# Mutating a nanobody against a Pectobacterium ASCH domain-containing protein

Target, an ASCH domain-containing protein from Pectobacterium: MVDRSKTVTSLFPDVRSGKKQHTIRWGEGKIIPGPMRYVNADDDFDTLVVQVTEVKTMNFFSVARYLCRLEEWPDEVLLSGMREHYPDSRLDSEVAVIHHLVPLT

Starting nanobody, numbered sequentially along the chain: QVQLQESGGGTVQPGGSLKLSCSAAPEYRFLILVMGWFRQAPGQEREFVAGISWRREIQYYADSVKGRFTISRDNAMNAVYLQMNSVKAEDTAVYYCAALVGVYPNISDYFFDYWGQGTQVTVSS

Here is the predicted structure of the unmutated complex.
């Protein structure tokens, strides 16, 4: 198996359990379906590989509604929440939403 | 996980005032982005009332409560308040505290909300 990318996450237990089946990648790197390696943010020797099934490109401000069911929150409030961490230039940028299968046990 | 605890509900006369409180106890790695209040009257969908962005404290209000309700944040605590003034019968509802959160350091990977159990506000003459 060729490791084509690494993703560090603080949600590594959720990847292992199957609760987390996606991640986000910034930048122009070419990402295609195939193997992807997660690395535990708390232990960089703790890793696992998942199979990427779909990669969707969108502006980052769209991610919260696309990934999460936050239907009751008004758009401006949701956007304001994202602005707590990200400047407008980052919210307008494209990201890849990377979907993957649960890991095999 | 984020645990939210509401308080301050009760019965108030039209034109009166009531203050709701909500505190959050986020676990390690959870970052609060916005806290706010929603309400639900019987037979209706839950609707947004007010919200406040966590760090910048920018306030948002539904049109139906602008000028009457004020949301604020406790700087020392993970808490928000809803000061309800000039209340009307139409404000009768269960009020839910809610938090919009991200997960450090992968905030972009995971946005979700947490909800309190609700506190009843009844406006009666």
């Amino acid at each position: 198996m060729v490791d084509r990318s690494k993703t560090v996450t603080s949600l590594f237990p959720d990847v292992r359990s199957g609760k987390k089946q996606h991640t986000i990648r910034w930048g122009e790197g070419k990402i295609i379906p195939g193997p992807m390696r997660y690395v535990n943010a708390d232990d960089d020797f703790d890793t696992l590989v998942v199979q990427v099934t779909e990669v969707k490109t969108m502006n980052f401000f769209s991610v919260a509604r696309y990934l999460c069911r936050l239907e009751e929150w008004p758009d401006e409030v949701l956007l304001s929440g994202m602005r707590e961490h990200y400047p407008d230039s980052r919210l307008d940028s494209e990201v890849a939403v990377i979907h993957h299968l649960v890991p095999l046990t | 996980q984020v645990q939210l605890q509401e308080s301050g509900g009760g019965t108030v006369q039209p034109g009166g005032s009531l203050k709701l409180s909500c505190s959050a106890a986020p676990e390690y790695r959870f970052l609060i982005l916005v806290m706010g209040w929603f309400r639900q009257a019987p037979g209706q969908e839950r609707e947004f009332v007010a919200g406040i962005s966590w760090r910048r404290e920018i306030q948002y209000y539904a049109d139906s409560v602008k000028g009457r309700f004020t949301i604020s944040r406790d700087n020392a605590m993970n808490a928000v308040y809803l000061q309800m003034n000039s209340v009307k019968a139409e404000d009768t509802a269960v009020y839910y505290c809610a938090a919009l959160v991200g997960v450090y350091p992968n905030i972009s990977d995971y946005f979700f909300d947490y909800w309190g159990q609700g506190t009843q506000v009844t406006v009666s003459s």

All structures and binding outcomes here are computed predictions, not measurements.

1. With the starting nanobody as the baseline, what follows from mutating R to N at position 29, L to M at 100 and N to T at 106? Prediction: The candidate is predicted to bind far worse. In the baseline, R29 forms a salt bridge with target D42, L100 rests against target L70, and N106 hydrogen-bonds to the backbone of target V8. The mutant cannot be placed reliably, so its contacts are unknown.

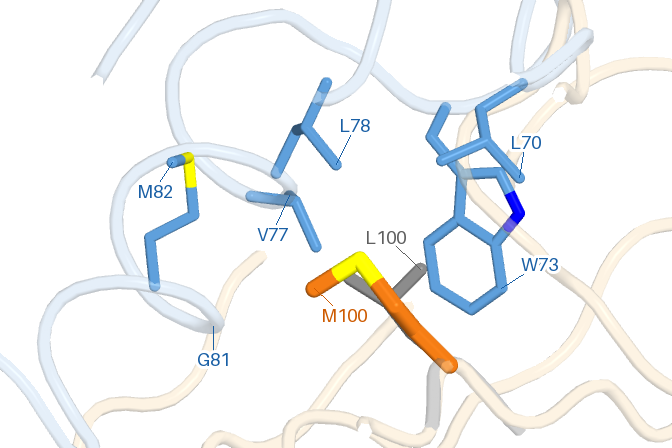
L to M at position 100, overlaid on the baseline pose near target L70, W73 and L78, with the old side chain gray, the new one orange and target residues blue. Throughout, dashed lines are the polar contacts of just the one model drawn; some don't hold up in repeat predictions, and the text doesn't count them.

2. How does the nanobody fare with S to Y at position 53, V to I at 103 and F to S at 111? Prediction: This set is predicted to weaken binding greatly, and no dependable complex emerges. Originally, S53 hydrogen-bonds to target E84, V103 touches target L11, and F111 nestles among target F60, V63, A64 and M82. A small, polar serine probably suits that hydrophobic pocket poorly.

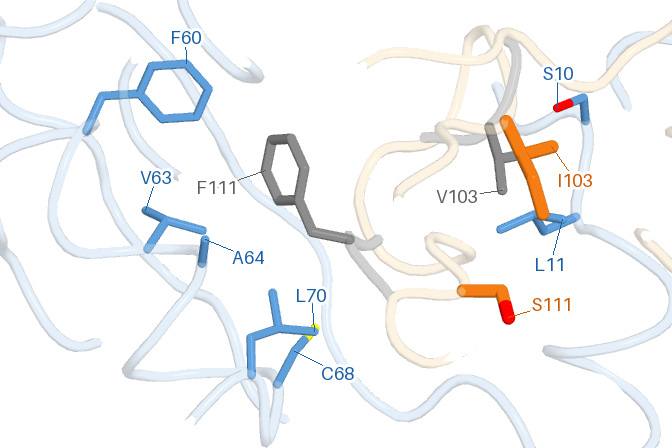
F to S at position 111 and V to I at 103, overlaid on the baseline pose near target L11, F60 and V63.

3. What about L to F at position 100, D to L at 109 and Y to K at 110, all in CDR3? Prediction: The candidate is predicted to bind much more weakly, with its placement unresolved. Leucine cannot reproduce D109's salt bridge to target K20 or its hydrogen bond to target T23, which may matter. The ring of Y110, which lies against target L11 and H22, is also removed.

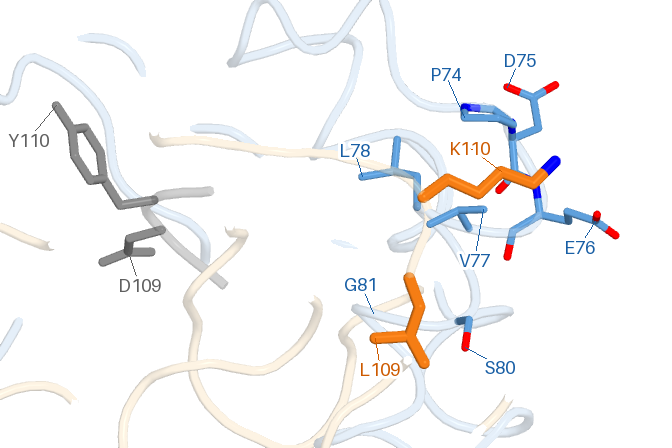
D to L at position 109 and Y to K at 110, overlaid on the baseline pose, with target E76, V77 and S80.

4. Do L to R at position 33, L to E at 100 and F to L at 111 help or hurt? Prediction: They are predicted to weaken binding sharply. The two original leucines contact target G81 and L70, respectively, and charges may be costly at such nonpolar sites. Position 111 also loses its ring, but without a trustworthy pose the cause stays open.

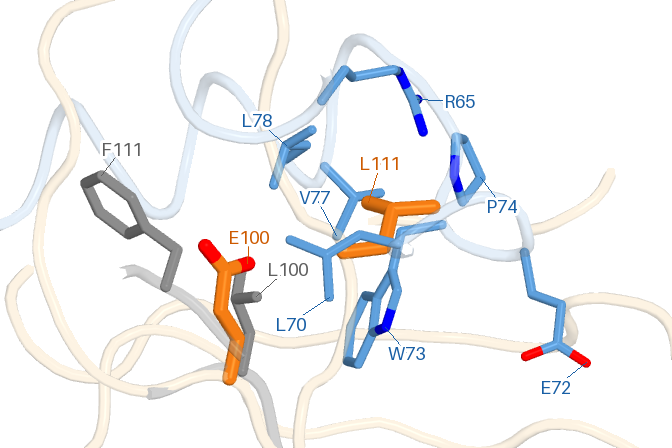
F to L at position 111 and L to E at 100, overlaid on the baseline pose, with target L70, W73 and V77.

5. What is the effect of R to I at position 29, N to H at 106 and D to P at 109? Prediction: The nanobody is predicted to bind far worse and finds no convincing orientation. The charges that pair with target D42 and K20 are both removed, and proline may also distort CDR3.

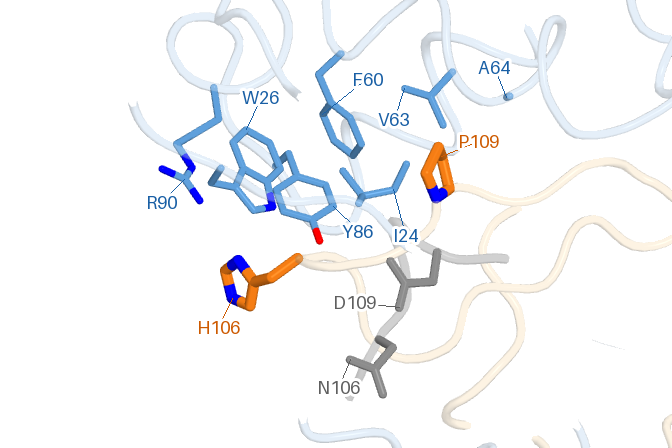
D to P at position 109 and N to H at 106, overlaid on the baseline pose near target I24, W26 and Y86.

6. What happens with S to Y at position 53, I to P at 107 and F to L at 112? Prediction: This candidate is predicted to bind far more weakly, and its contacts cannot be assigned. In the baseline, I107 leans on target H85 and Y86, while F112 only grazes target C68. Tyrosine may crowd the site beside target E84, or proline may reshape CDR3.

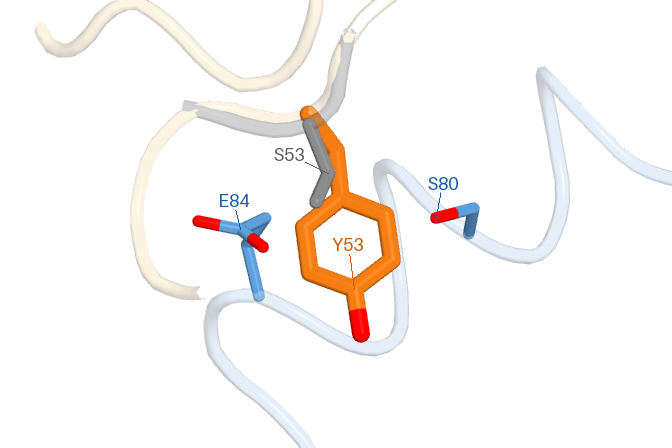
S to Y at position 53, overlaid on the baseline pose beside target S80 and E84.

7. How do W to N at position 54, Y to H at 60 and L to W at 100 affect binding? Prediction: They are predicted to weaken it greatly, leaving no reliable pose. Baseline W54 bonds to target E84 through its own backbone, and Y60 covers target E76, V77 and S80. Histidine may cover that helix less well, and tryptophan may be too bulky beside target L70.

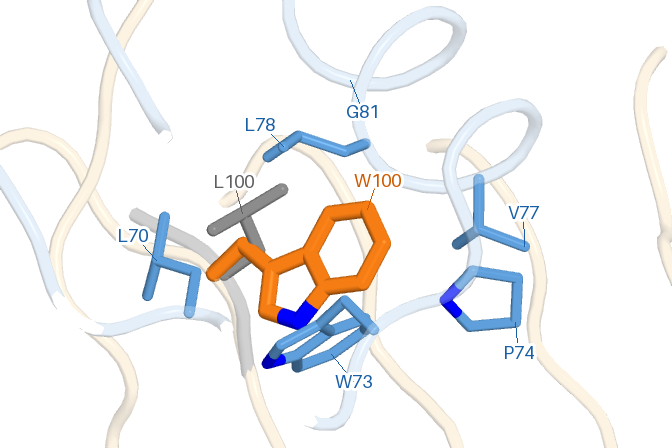
L to W at position 100, overlaid on the baseline pose near target L70, W73 and V77.

8. What comes of R to Y at position 55, R to Y at 56 and I to L at 58, all in CDR2? Prediction: The candidate is predicted to bind better and becomes the baseline. Both tyrosines retain the arginines' backbone hydrogen bonds to target E84. Y55 now lies against target H85, Y56 rests on target E84, and position 58 newly brushes target S80. Aromatic packing plausibly outweighs the loss of R56's salt bridge to target E84 and several hydrogen bonds, although no mutation is tested alone.

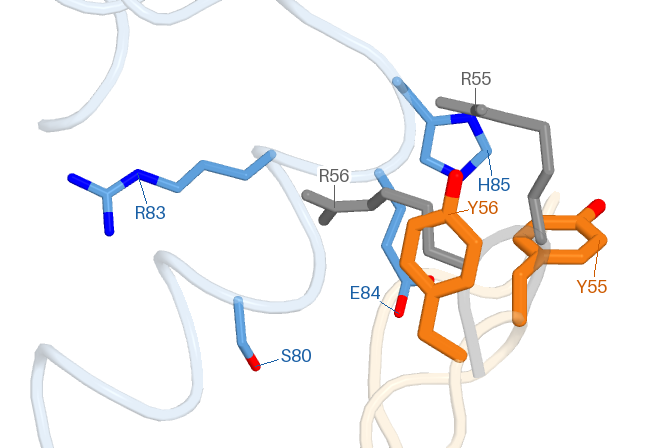
R to Y at positions 55 and 56, with target S80, R83, E84 and H85.

9. On this baseline, what do G to L at position 102, D to R at 109 and Y to H at 110 do? Prediction: Together they are predicted to weaken binding severely. L102 and R109 reach target Y86, but position 109 gives up its hydrogen bonds to target K20 and T23. H110 keeps only the contact with target K20, letting go of L11, K19 and H22. The new packing apparently cannot replace the old anchoring.

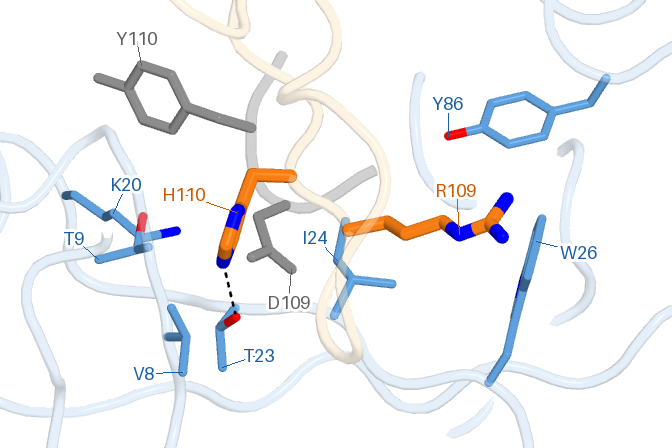
D to R at position 109 and Y to H at 110, with target K20, T23, W26 and Y86.

10. What about Y to R at position 55, E to G at 57 and V to D at 103? Prediction: The candidate is predicted to bind much worse. R55 trades packing against target H85 for E84, while position 57 remains peripheral. D103 loses valine's contact with target L11, probably because a carboxylate suits that greasy side chain poorly. The whole nanobody also shifts, complicating any attribution.

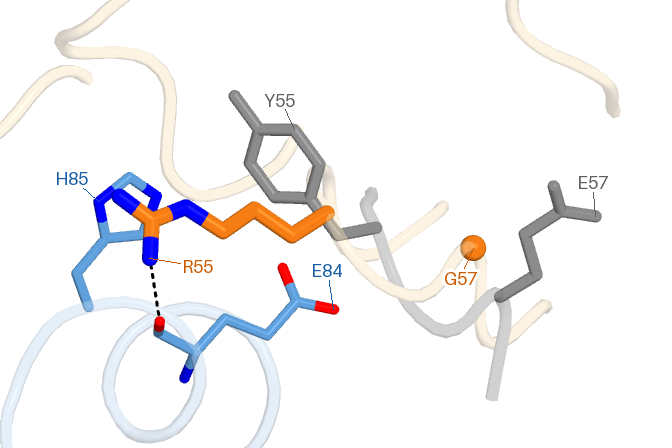
Y to R at position 55 and E to G at 57, beside target E84 and H85.

11. How does the baseline respond to Y to H at position 55, N to R at 106 and F to L at 111? Prediction: It is predicted to bind far more weakly. H55 no longer packs against target H85, and R106 merely skims target Y86. The nanobody repositions, and L111 holds none of phenylalanine's contacts with target I24, F60, V63, A64 and M82. This suggests that the pocket needs size and shape as well as hydrophobicity.

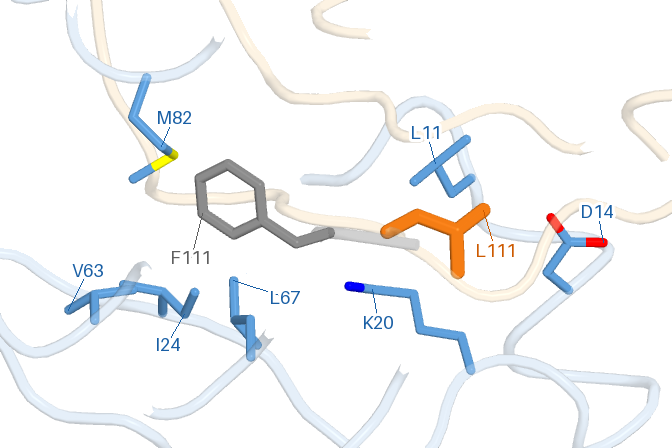
F to L at position 111, with target I24, V63, L67 and M82.

12. What follows from Y to F at position 60, N to L at 106 and S to I at 108? Prediction: The candidate is predicted to bind worse. F60 preserves tyrosine's packing, and position 106 has no stable partner before or after. I108 engages target Y86 in place of serine's neighbours, target W26 and F60. That exchange may be unfavorable, but the contacts offer no clear explanation.

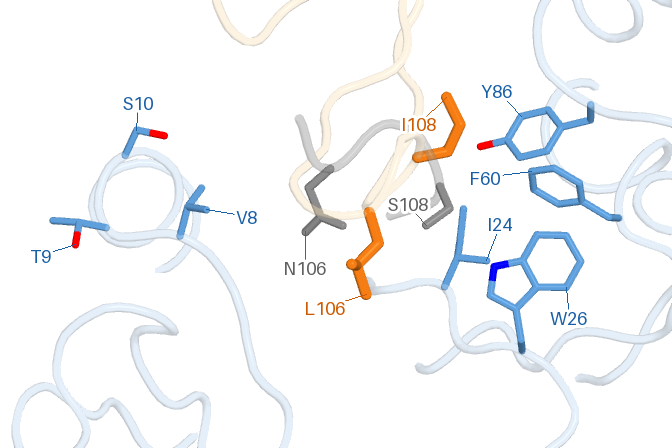
S to I at position 108 and N to L at 106, with target V8, W26, F60 and Y86.

13. What happens with R to Q at position 29, L to E at 33 and S to D at 53? Prediction: These mutations are predicted to weaken binding greatly, and no credible arrangement is found. Baseline R29 makes only glancing contacts, but L33 sits near target E84 and S53 hydrogen-bonds to it. New carboxylates there could repel that glutamate.

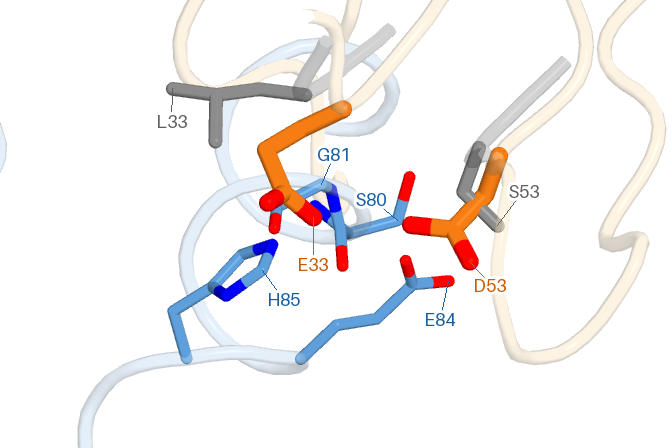
S to D at position 53 and L to E at 33, overlaid on the baseline pose near target S80, G81, E84 and H85.

14. How does the nanobody fare with R to T at position 29, Y to R at 56 and F to P at 111? Prediction: It is predicted to bind far worse. T29 loses only faint contacts, and R56 meets target E84 much as tyrosine does. P111, however, just brushes target A64, C68 and M82, making the loss of phenylalanine's pocket packing the likeliest cause.

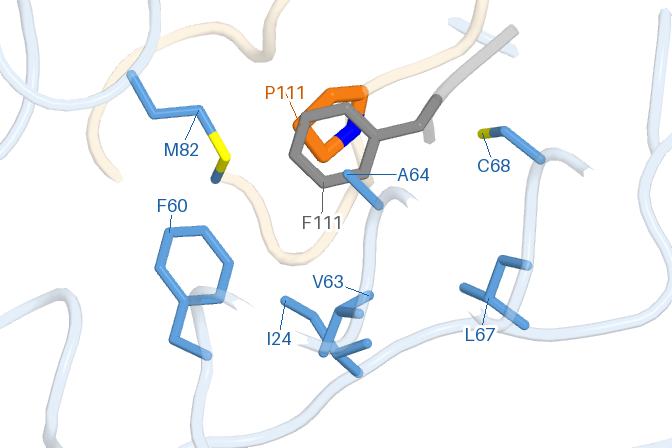
F to P at position 111, with target I24, F60, V63, A64 and M82.

15. What is the effect of S to T at position 53, A to D at 98 and D to F at 109? Prediction: The combination is predicted to weaken binding. T53 keeps the hydrogen bond to target E84, and D98 adds one to alanine's packing partner, target W73. F109 swaps bonds to target K20 and T23 for contact with I24. That loss, or the cost of burying a charge at 98, may be responsible.

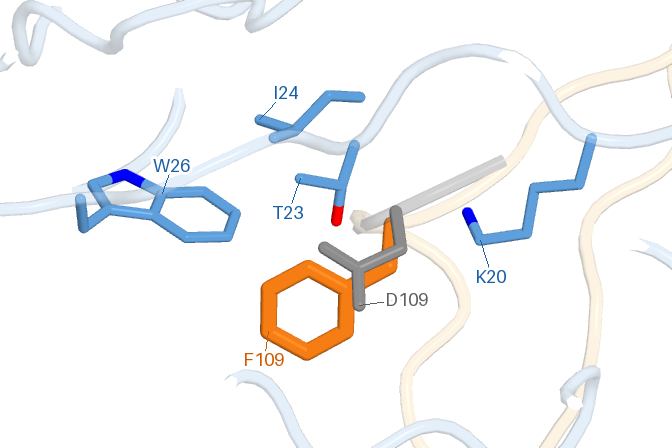
D to F at position 109, with target K20, T23, I24 and W26.

16. What comes of L to M at position 31, P to L at 105 and Y to T at 110? Prediction: The candidate is predicted to bind more tightly, and its mutations are kept. In CDR1, M31 settles against target H85, which leucine only grazes. In CDR3, L105 reaches target S10, whereas proline has no lasting partner. T110 gives up target L11, K19 and K20 but adds a hydrogen bond to H22. Binder N106 also regains its bond to the backbone of target V8. Better packing and a reseated CDR3 may share the credit.

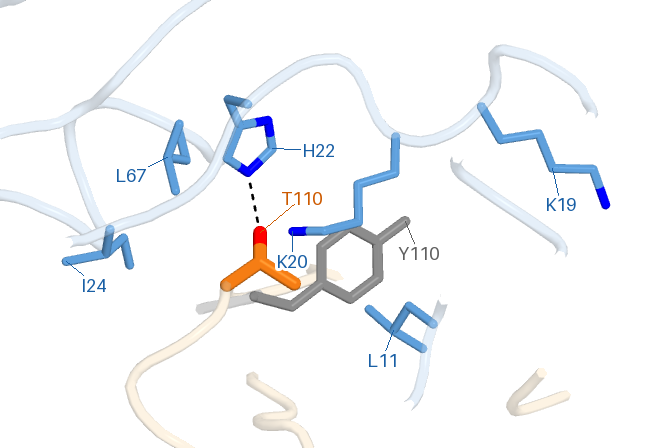
Y to T at position 110, with target L11, K20 and H22.

The best design combines the mutations of candidates 8 and 16 and is predicted to bind far better than the start: QVQLQESGGGTVQPGGSLKLSCSAAPEYRFMILVMGWFRQAPGQEREFVAGISWYYELQYYADSVKGRFTISRDNAMNAVYLQMNSVKAEDTAVYYCAALVGVYLNISDTFFDYWGQGTQVTVSS

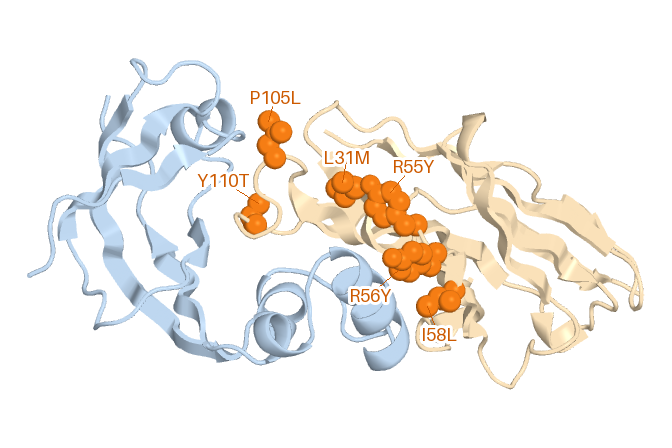
The final complex, with the target pale blue, the binder pale orange and side chains that differ from the start as orange spheres.

What does this target want from a binder? Because mutations come in groups, preferences at single positions are inferences. In CDR3, the predictions favor phenylalanine at 111 to fill the hydrophobic pocket around target F60 and M82, aspartate at 109 for target K20 and T23, and leucine at 100 beside target L70. A compact hydrogen-bonding residue at 110 suits target H22, and valine at 103 suits target L11.

Along the target helix bearing E84 and H85, the predictions favor serine at binder position 53, tyrosines at 55 and 56 with their backbone hydrogen bonds intact, and methionine at 31. The best design also retains aromatic F38, F48 and Y60 against the target stretch from E72 to S80. The predictions disfavor shrinking 111, replacing the acid at 109, adding bulk or charge at 100, putting a large ring at 53, and placing acidic side chains near target E84 or L11.